Mutational review of a minibinder against a Streptomyces HPt domain protein

The binder covers a mostly helical surface of an HPt domain-containing protein from an unclassified Streptomyces, where exposed hydrophobic side chains lie among polar and charged ones. All structures and binding effects here are computational predictions, with no experimental measurement behind them.

Target sequence, possibly one domain of the protein: MSASALLELDRQLDSEDAAAVLAAAWDIFGMATKLAHSITFDEGSDELQAMIASQQCSEGQDRLPLPETSRPVTAPPPGPGAAGLAPYVRLLEHVSDALTRLSAGEVADEASARALVEVGELASGAARALSFVRGQ

Starting binder, 75 residues: MSDKLINLMFKAPFAFLSGEFDEFFEEYKNVSPELAKFLDQIKEIKDRSKEAGEGGYEKAIEEILELMREAYKNQ

Predicted starting complex, target first:
């Protein structure tokens, strides 16, 4: 179930429909925000890294347009250790790659392209912070 | 505790770090009594950190983290 939802979001990031990519990114940021909150105070967590990840995801979501049809996706509890976070780290890295791809494509103007690059940087930073929460 | 309330609690420390806590306080102080109490506690920490010498800011961050741990643990 959780793997299926993550796989579907990951697939949507590769869509040629820009609206679908943006909706998937929006959903991923929302899910990752809640995930980062949920693990922040777990024993052994690096609290500041988890909070940084959650804030970068929350900011990324806020900067994206609100999708018409997306529903919030609730992340299940991750597996144990750093390995349990790896799928989410990779998903955020994919968000960064997908938004960068859109910024180089058919964007309406330079300001829109720059905005997408900035959101991609938030995803990359969130991935990095999340990768340090449980050790690296 | 609701997802909205949790999200606002996690945003408050970054409003403090960015120097925007007063605006954050005014915007969200009326969302719920629980959040208002939490924000009041951060405001007290902020006021004390201004009177502290070097290291007061870092101590404030640690106090805010402890406040968050307690709030999250007791939900």
């Amino acid at each position: 179930m959780s793997a299926s939802a993550l796989l579907e979001l990951d697939r949507q990031l590769d869509s040629e429909d820009a609206a679908a990519v943006l909706a998937a990114a929006w959903d991923i940021f929302g899910m990752a925000t809640k995930l980062a909150h949920s693990i922040t105070f777990d024993e052994g967590s690096d609290e500041l890294q988890a909070m940084i990840a959650s804030q970068q995801c929350s900011e990324g979501q806020d900067r994206l347009p609100l999708p018409e049809t997306s529903r919030p996706v609730t992340a299940p509890p991750p597996g144990p250790g750093a390995a349990g976070l790896a799928p989410y780290v990779r998903l955020l890295e994919h968000v960064s790659d997908a938004l960068t791809r859109l910024s180089a494509g058919e964007v309406a103007d330079e300001a829109s392209a720059r905005a997408l690059v900035e959101v991609g940087e938030l995803a990359s930073g969130a991935a990095r912070a999340l990768s340090f929460v449980r050790g690296q | 505790m609701s997802d909205k309330l949790i999200n606002l609690m996690f945003k408050a420390p970054f409003a403090f770090l960015s120097g925007e806590f007063d605006e954050f306080f005014e915007e969200y102080k009326n969302v719920s009594p629980e959040l208002a109490k939490f924000l009041d506690q951060i405001k007290e920490i902020k006021d004390r950190s201004k009177e502290a010498g070097e290291g007061g800011y870092e101590k404030a961050i640690e106090e805010i983290l402890e406040l968050m741990r307690e709030a999250y643990k007791n939900q």

The binder starts with helices 1 and 4 against the target. On helix 1, Asp3 forms a salt bridge with target Lys34, Ile6 and Asn7 rest on His37, and Lys11 hydrogen-bonds to Ser58. Phe10, Pro13 and Phe14 gather around target Met51. Helix 4 brings Leu65, Met68, Arg69 and Tyr72 to the patch formed by target Phe41, Glu47 and Met51.

All mutations are in the binder. Each mutant is built on and compared with the current lead, initially the starting design.

Mutant 1. The predicted binding verdict on Phe10Leu/Phe14Tyr is much worse. In the lead, Phe10 lies against target His37, Thr40 and Met51, and Phe14 against Met51, Ile52 and Gln55. The mutant has no reliable placement on the target. Removing one ring and adding a hydroxyl to the other may spoil the fit around Met51.

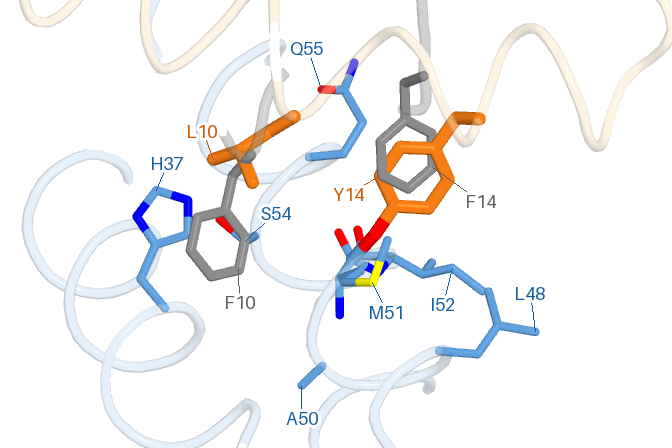
Phe10Leu/Phe14Tyr near target His37, Met51, Ile52 and Gln55, with old side chains gray, new ones orange and target residues blue. Dashes in these pictures mark polar contacts in a single prediction; the text follows the consensus of the predictions, so the two can differ.

Mutant 2. Introducing Asn7Leu/Phe10Gly/Tyr72His sharply lowers predicted affinity. The original residues touch target His37, Thr40, Met51 and Phe41, but their replacements cannot be located with confidence. Glycine removes a whole side chain and tends to destabilize helices, making it a plausible culprit.

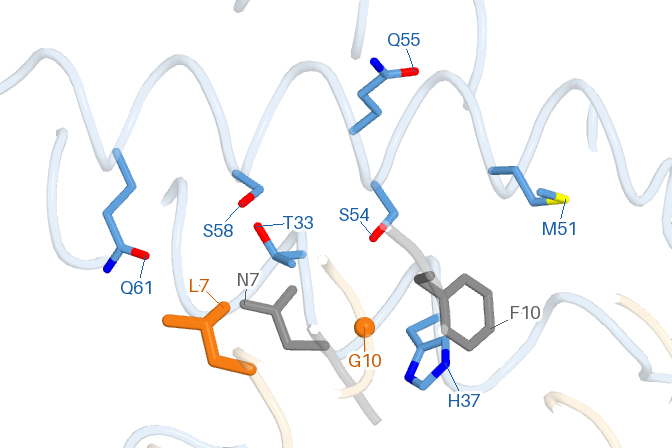
Phe10Gly and Asn7Leu near target His37, Met51 and Ser58.

Mutant 3. Asn7Val/Phe10Trp/Lys11Asn is expected to weaken the complex. Trp10 keeps the old ring's contacts and reaches target Phe41. However, Val7 shifts from target His37 to Ser58, binder Ile6 loses His37, and the shorter Asn11 only brushes Gln55 and Ser58, without lysine's hydrogen bond. These losses may outweigh anything the larger ring adds.

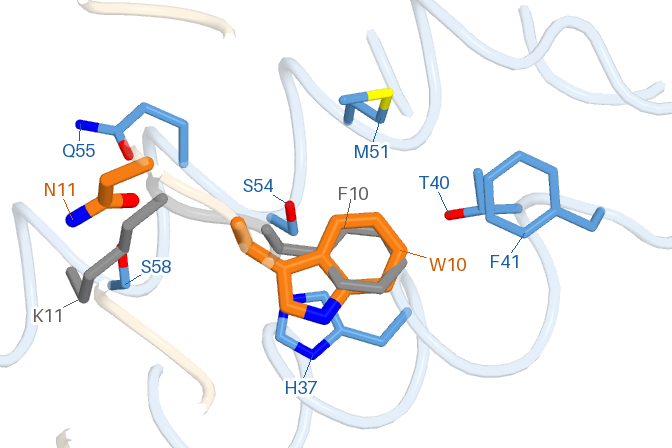
Phe10Trp and Lys11Asn near target His37, Phe41, Met51 and Ser58.

Mutant 4. Modelled with the target, Lys11Met/Met68Ile/Tyr72Asn appears to be a weaker binder. Methionine cannot replace the hydrogen bond from Lys11 to target Ser58, and the other mutations alter side chains covering target Phe41. The binding mode is too uncertain to show which matters.

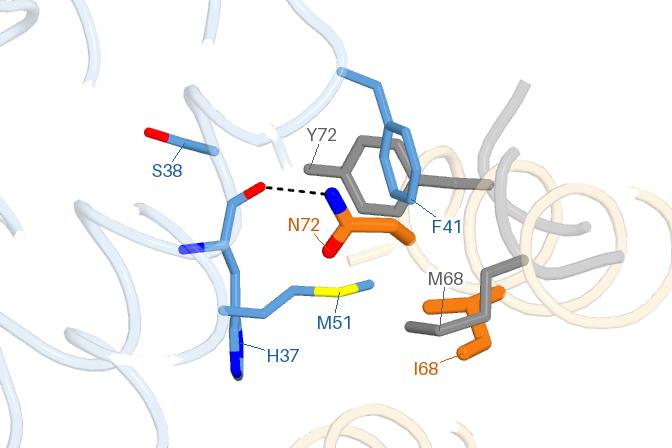
Tyr72Asn and Met68Ile near target His37, Phe41 and Met51.

Mutant 5. Asn7Ser/Phe10Leu probably leaves the binder holding the target far less tightly. Both mutations shrink side chains that meet target His37, and no dependable complex emerges. Leu10 also features in mutant 1, suggesting that hydrophobicity alone cannot replace the flat ring.

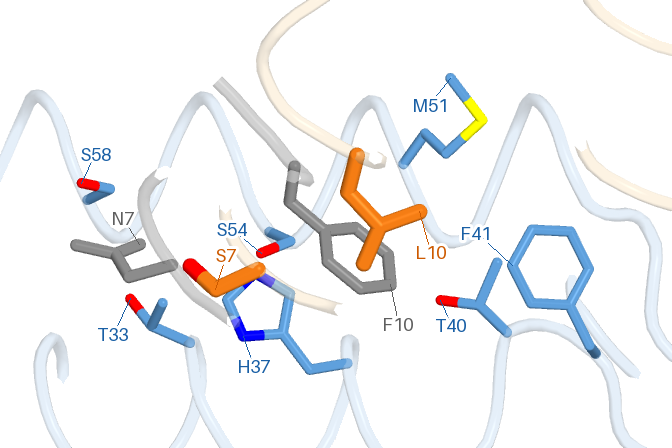
Phe10Leu and Asn7Ser near target His37, Thr40 and Met51.

Mutant 6. For Phe10Tyr/Leu65Gln, the predicted direction of binding is steeply downward. Both original residues contact target Met51, and both replacements bring polar groups that are costly to bury without partners. That explanation is tentative, since the mutant's position is unresolved.

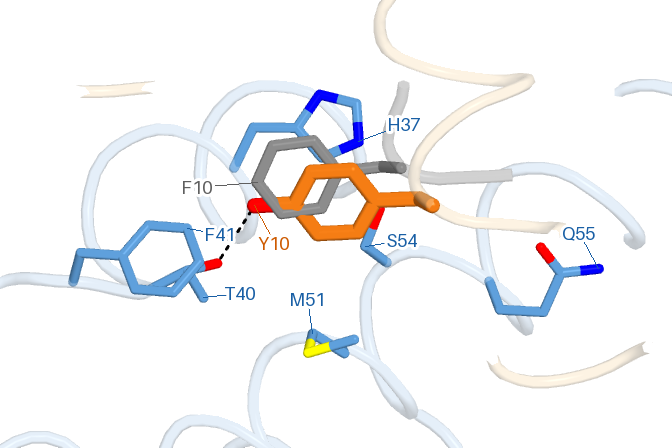
Phe10Tyr near target His37, Thr40, Phe41 and Met51.

Mutant 7. The computed verdict on Asn7Asp/Leu65Phe/Met68Ala is worse binding. Asp7 adds charge where asparagine meets target His37. Phe65 puts a rigid ring where leucine touches target Met51, while Ala68 removes most of a side chain covering Phe41 and Met51. Without a trustworthy model of the complex, the effects cannot be separated.

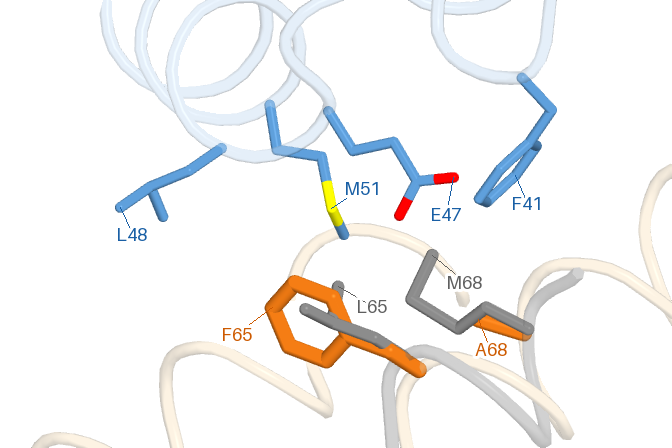
Leu65Phe and Met68Ala near target Phe41, Glu47 and Met51.

Mutant 8. Introducing Leu65Met/Met68Leu greatly raises predicted affinity. Where Leu65 touches only target Met51, Met65 also reaches Phe41 and Glu47. Leu68 retains Phe41 and Met51, and binder Phe14 picks up target Leu48. The longer, flexible methionine seems to follow this surface better, although the gain belongs to the pair. This becomes the current lead.

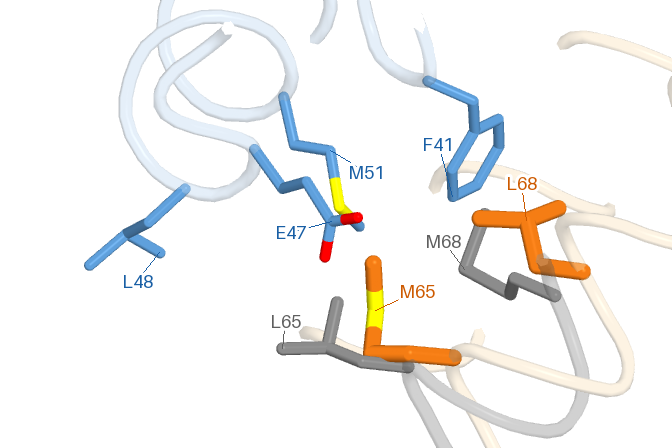
Leu65Met and Met68Leu near target Phe41, Glu47, Leu48 and Met51.

Mutant 9. Ile6Lys/Glu23Asp is expected to weaken the complex greatly. Lys6 still rests on target His37, and position 23, on helix 2, has no steady target contact either way. Binder Asp3 gains packing against Lys34, but Met65 loses Glu47 and Tyr72 loses Ser38. Repulsion between Lys6 and target Lys34 is possible, though the contacts give no clear explanation.

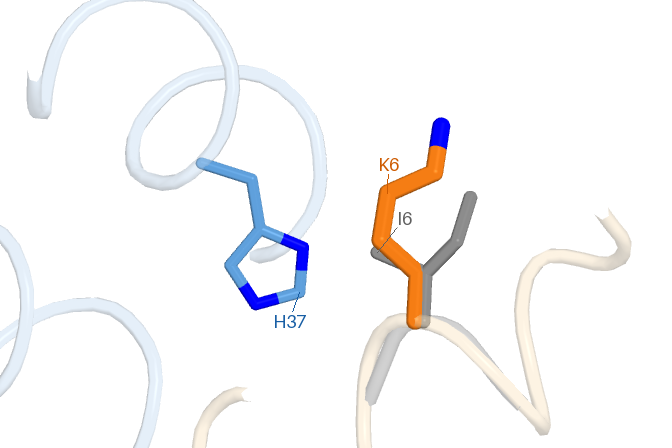
Ile6Lys beside target His37.

Mutant 10. In the model, Asn7Phe/Phe14Ile/Arg69His looks like a much weaker binder. Ile14 keeps target Met51 and Gln55 but loses Leu48 and Ile52, apparently lacking the ring's reach. Phe7 only grazes target Thr33 and His37, while His69 stays on Phe41. Binder Lys11 also loses the salt bridge to target Asp62 that it makes in the current lead.

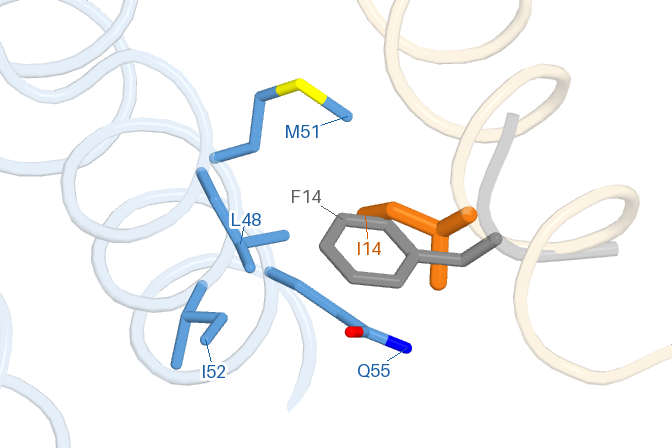
Phe14Ile near target Leu48, Met51, Ile52 and Gln55.

Mutant 11. Ile6Ser/Asn7Tyr/Arg69Val is predicted to leave binding far looser. It reshapes neighboring residues on target His37 and shortens the side chain lying on target Phe41. No convincing docked arrangement results, so the cause remains open.

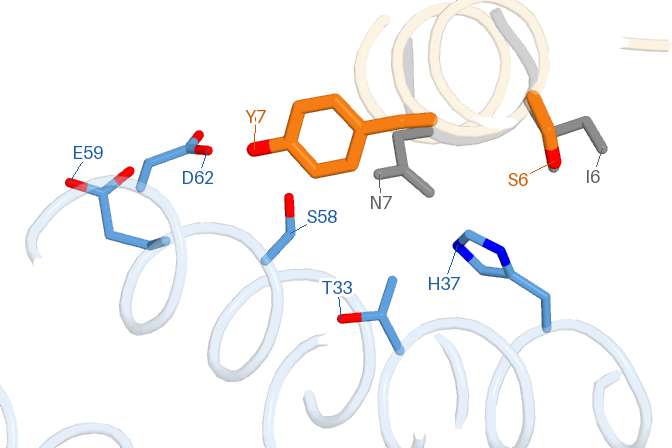
Asn7Tyr and Ile6Ser, laid onto the lead's pose, near target Thr33, His37 and Ser58.

Mutant 12. With Asn7Asp/Pro13Ala, predicted binding moves upward. Asp7 keeps asparagine's packing on target His37 and adds hydrogen bonds to His37 and Ser58, both suitable partners for a carboxylate. Ala13 has less contact with target Met51 than proline does, but may regularize helix 1. Binder Leu17 takes up Met51 as Leu68 leaves it, Lys11 gains a hydrogen bond to Ser58, and Asp3 packs against Lys34. Asp7 also appears in the unsuccessful mutant 7, so its companions evidently matter. Both mutations pass into the current lead.

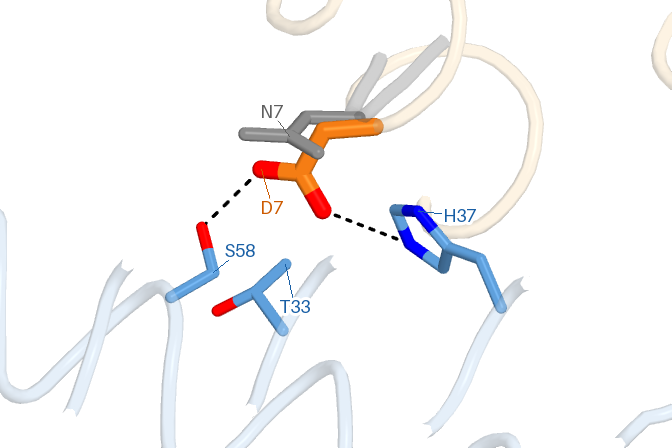
Asn7Asp near target Thr33, His37 and Ser58.

Mutant 13. The predicted verdict on Ile6Lys/Phe14Asn/Tyr72Leu is much poorer binding. Asn14 retains only target Gln55, giving up Met51 and Ile52. Lys6 leaves target His37, and Leu72 trades His37 and Ser38 for Phe41. Target Lys34 switches its salt bridge from binder Asp3 to Asp7, while Arg69 pairs with target Glu47 and Leu68 regains Met51. These gains seemingly cannot offset the lost packing along helix 1.

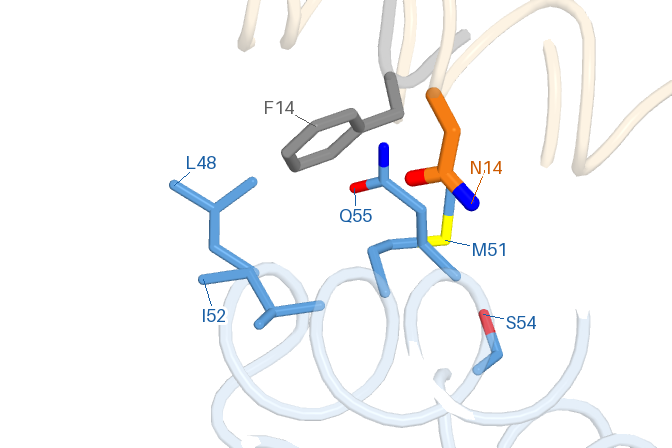
Phe14Asn near target Met51, Ile52 and Gln55.

Mutant 14. Introducing Ile6His/Phe14Ser cuts predicted affinity heavily. His6 has no steady hold on target His37, and Ser14 touches only Gln55. The salt bridges rearrange as in mutant 13, and binder Asp7 loses its hydrogen bond to target Ser58. The shared pattern suggests that a small polar residue at 14 leaves target Met51 and Ile52 poorly covered.

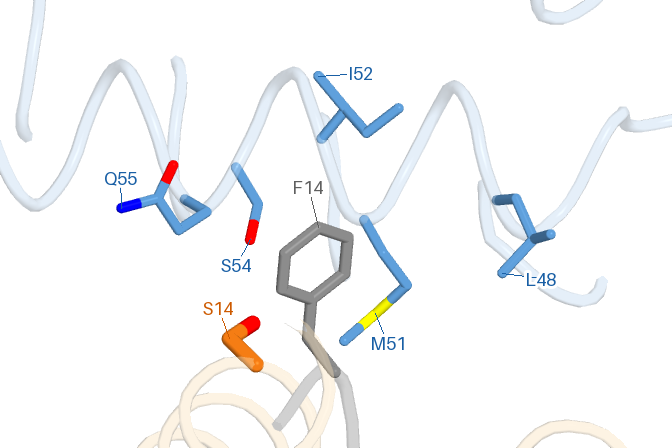
Phe14Ser near target Met51, Ile52 and Gln55.

Mutant 15. Lys11Arg/Ser18Thr/Val31Glu is expected to strengthen the complex. Arg11 preserves lysine's hydrogen bond to target Ser58 and salt bridge to Asp62. Positions 18 and 31, the latter in a loop, make no steady target contact before or after. Arginine's broad guanidinium group may bridge its partners more easily, but the unchanged contacts do not explain the gain. All three mutations join the current lead.

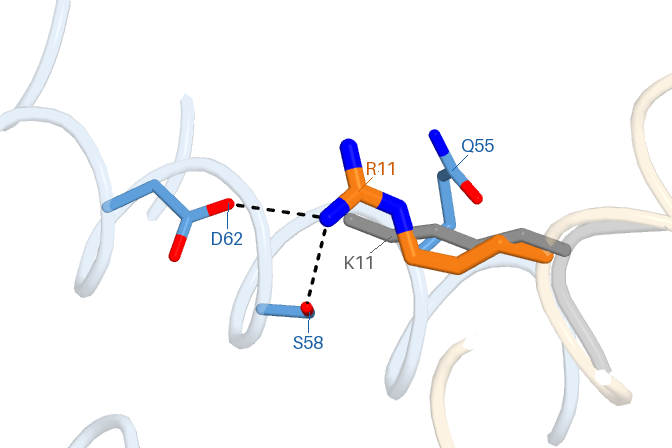
Lys11Arg near target Gln55, Ser58 and Asp62.

Mutant 16. As modelled, Phe10His/Arg69Val/Tyr72His seems a far weaker binder. Phe10 in the current lead spans target His37, Thr40 and Phe41, whereas the smaller, more polar His10 misses Phe41. Val69 stays on Phe41, and His72 keeps His37 while exchanging Ser38 for Phe41. Binder Met65 loses both Phe41 and Glu47, suggesting a poorer fit where the two binder helices meet the target.

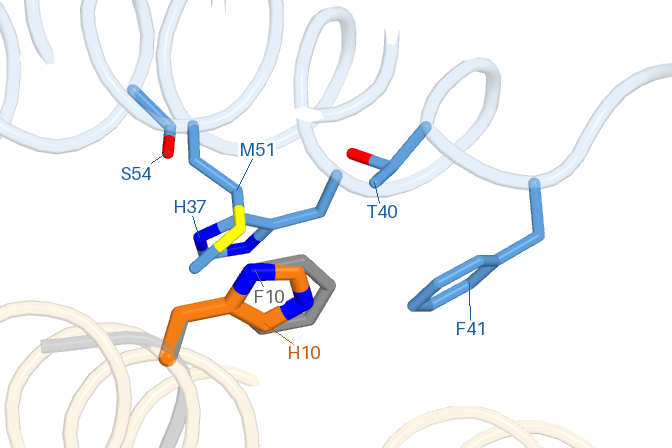
Phe10His near target His37, Thr40 and Phe41.

Mutant 17. Ile6Glu/Leu17Asp is likely, by prediction, to loosen binding. Ile6 only skims target His37 in the current lead, whereas Glu6 packs against it, hydrogen-bonds to it and forms a salt bridge with target Lys34. Binder Tyr72 also gains Phe41. Asp17, however, gives up leucine's contact with Met51 and scarcely reaches Leu48. Placing a charge beside that hydrophobic patch may cost more than Glu6 returns.

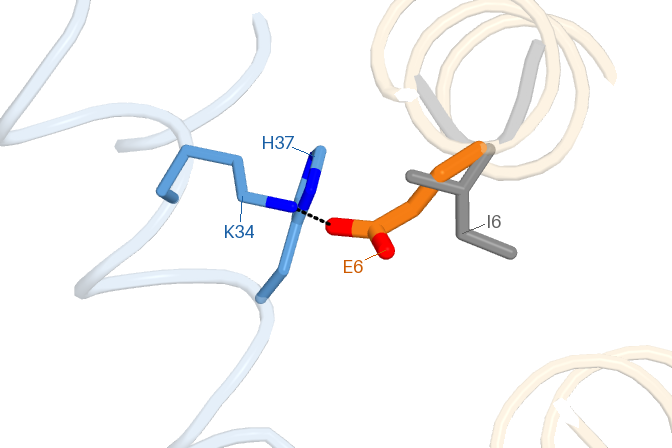
Ile6Glu near target Lys34 and His37.

The best design is mutant 15, which carries Asn7Asp/Lys11Arg/Pro13Ala/Ser18Thr/Val31Glu/Leu65Met/Met68Leu. It is predicted to bind much better than the start, with a confidently modelled interface.

Final sequence: MSDKLIDLMFRAAFAFLTGEFDEFFEEYKNESPELAKFLDQIKEIKDRSKEAGEGGYEKAIEEIMELLREAYKNQ

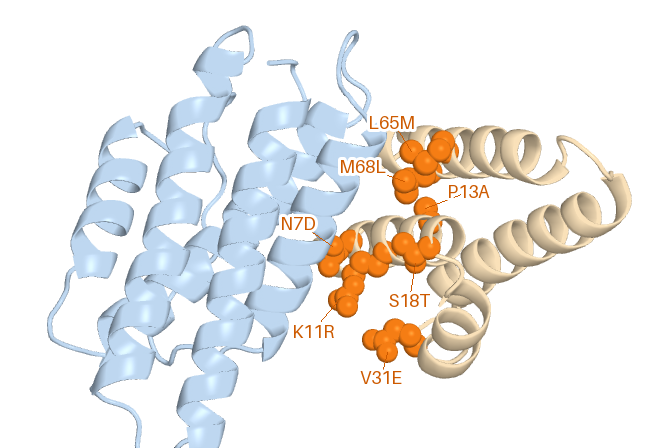
The whole final complex, with the target pale blue, the binder pale orange and side chains that differ from the start as orange spheres.

The predictions favor hydrophobic cover over target Phe41, Met51 and Ile52. Binder Phe10 spans His37, Thr40 and Phe41, while Phe14 covers Met51, Ile52 and Gln55, supported by Leu17 on Met51. Every mutant that replaces either phenylalanine fares worse, though always with other mutations present. On helix 4, the favored pair is flexible Met65 with Leu68, alongside Arg69 on target Phe41 and Tyr72 on His37 and Ser38.

Around this center, the models favor complementary polar groups: binder Asp3 for target Lys34, Asp7 for His37 and Ser58, Arg11 for Ser58 and Asp62, and Lys4 for Asp62. They argue against smaller or more polar residues at 10 and 14, lysine at 6, and polar or charged replacements at 17 and 65. In these predictions, new salt bridges at the edge do not make up for lost packing around target Met51.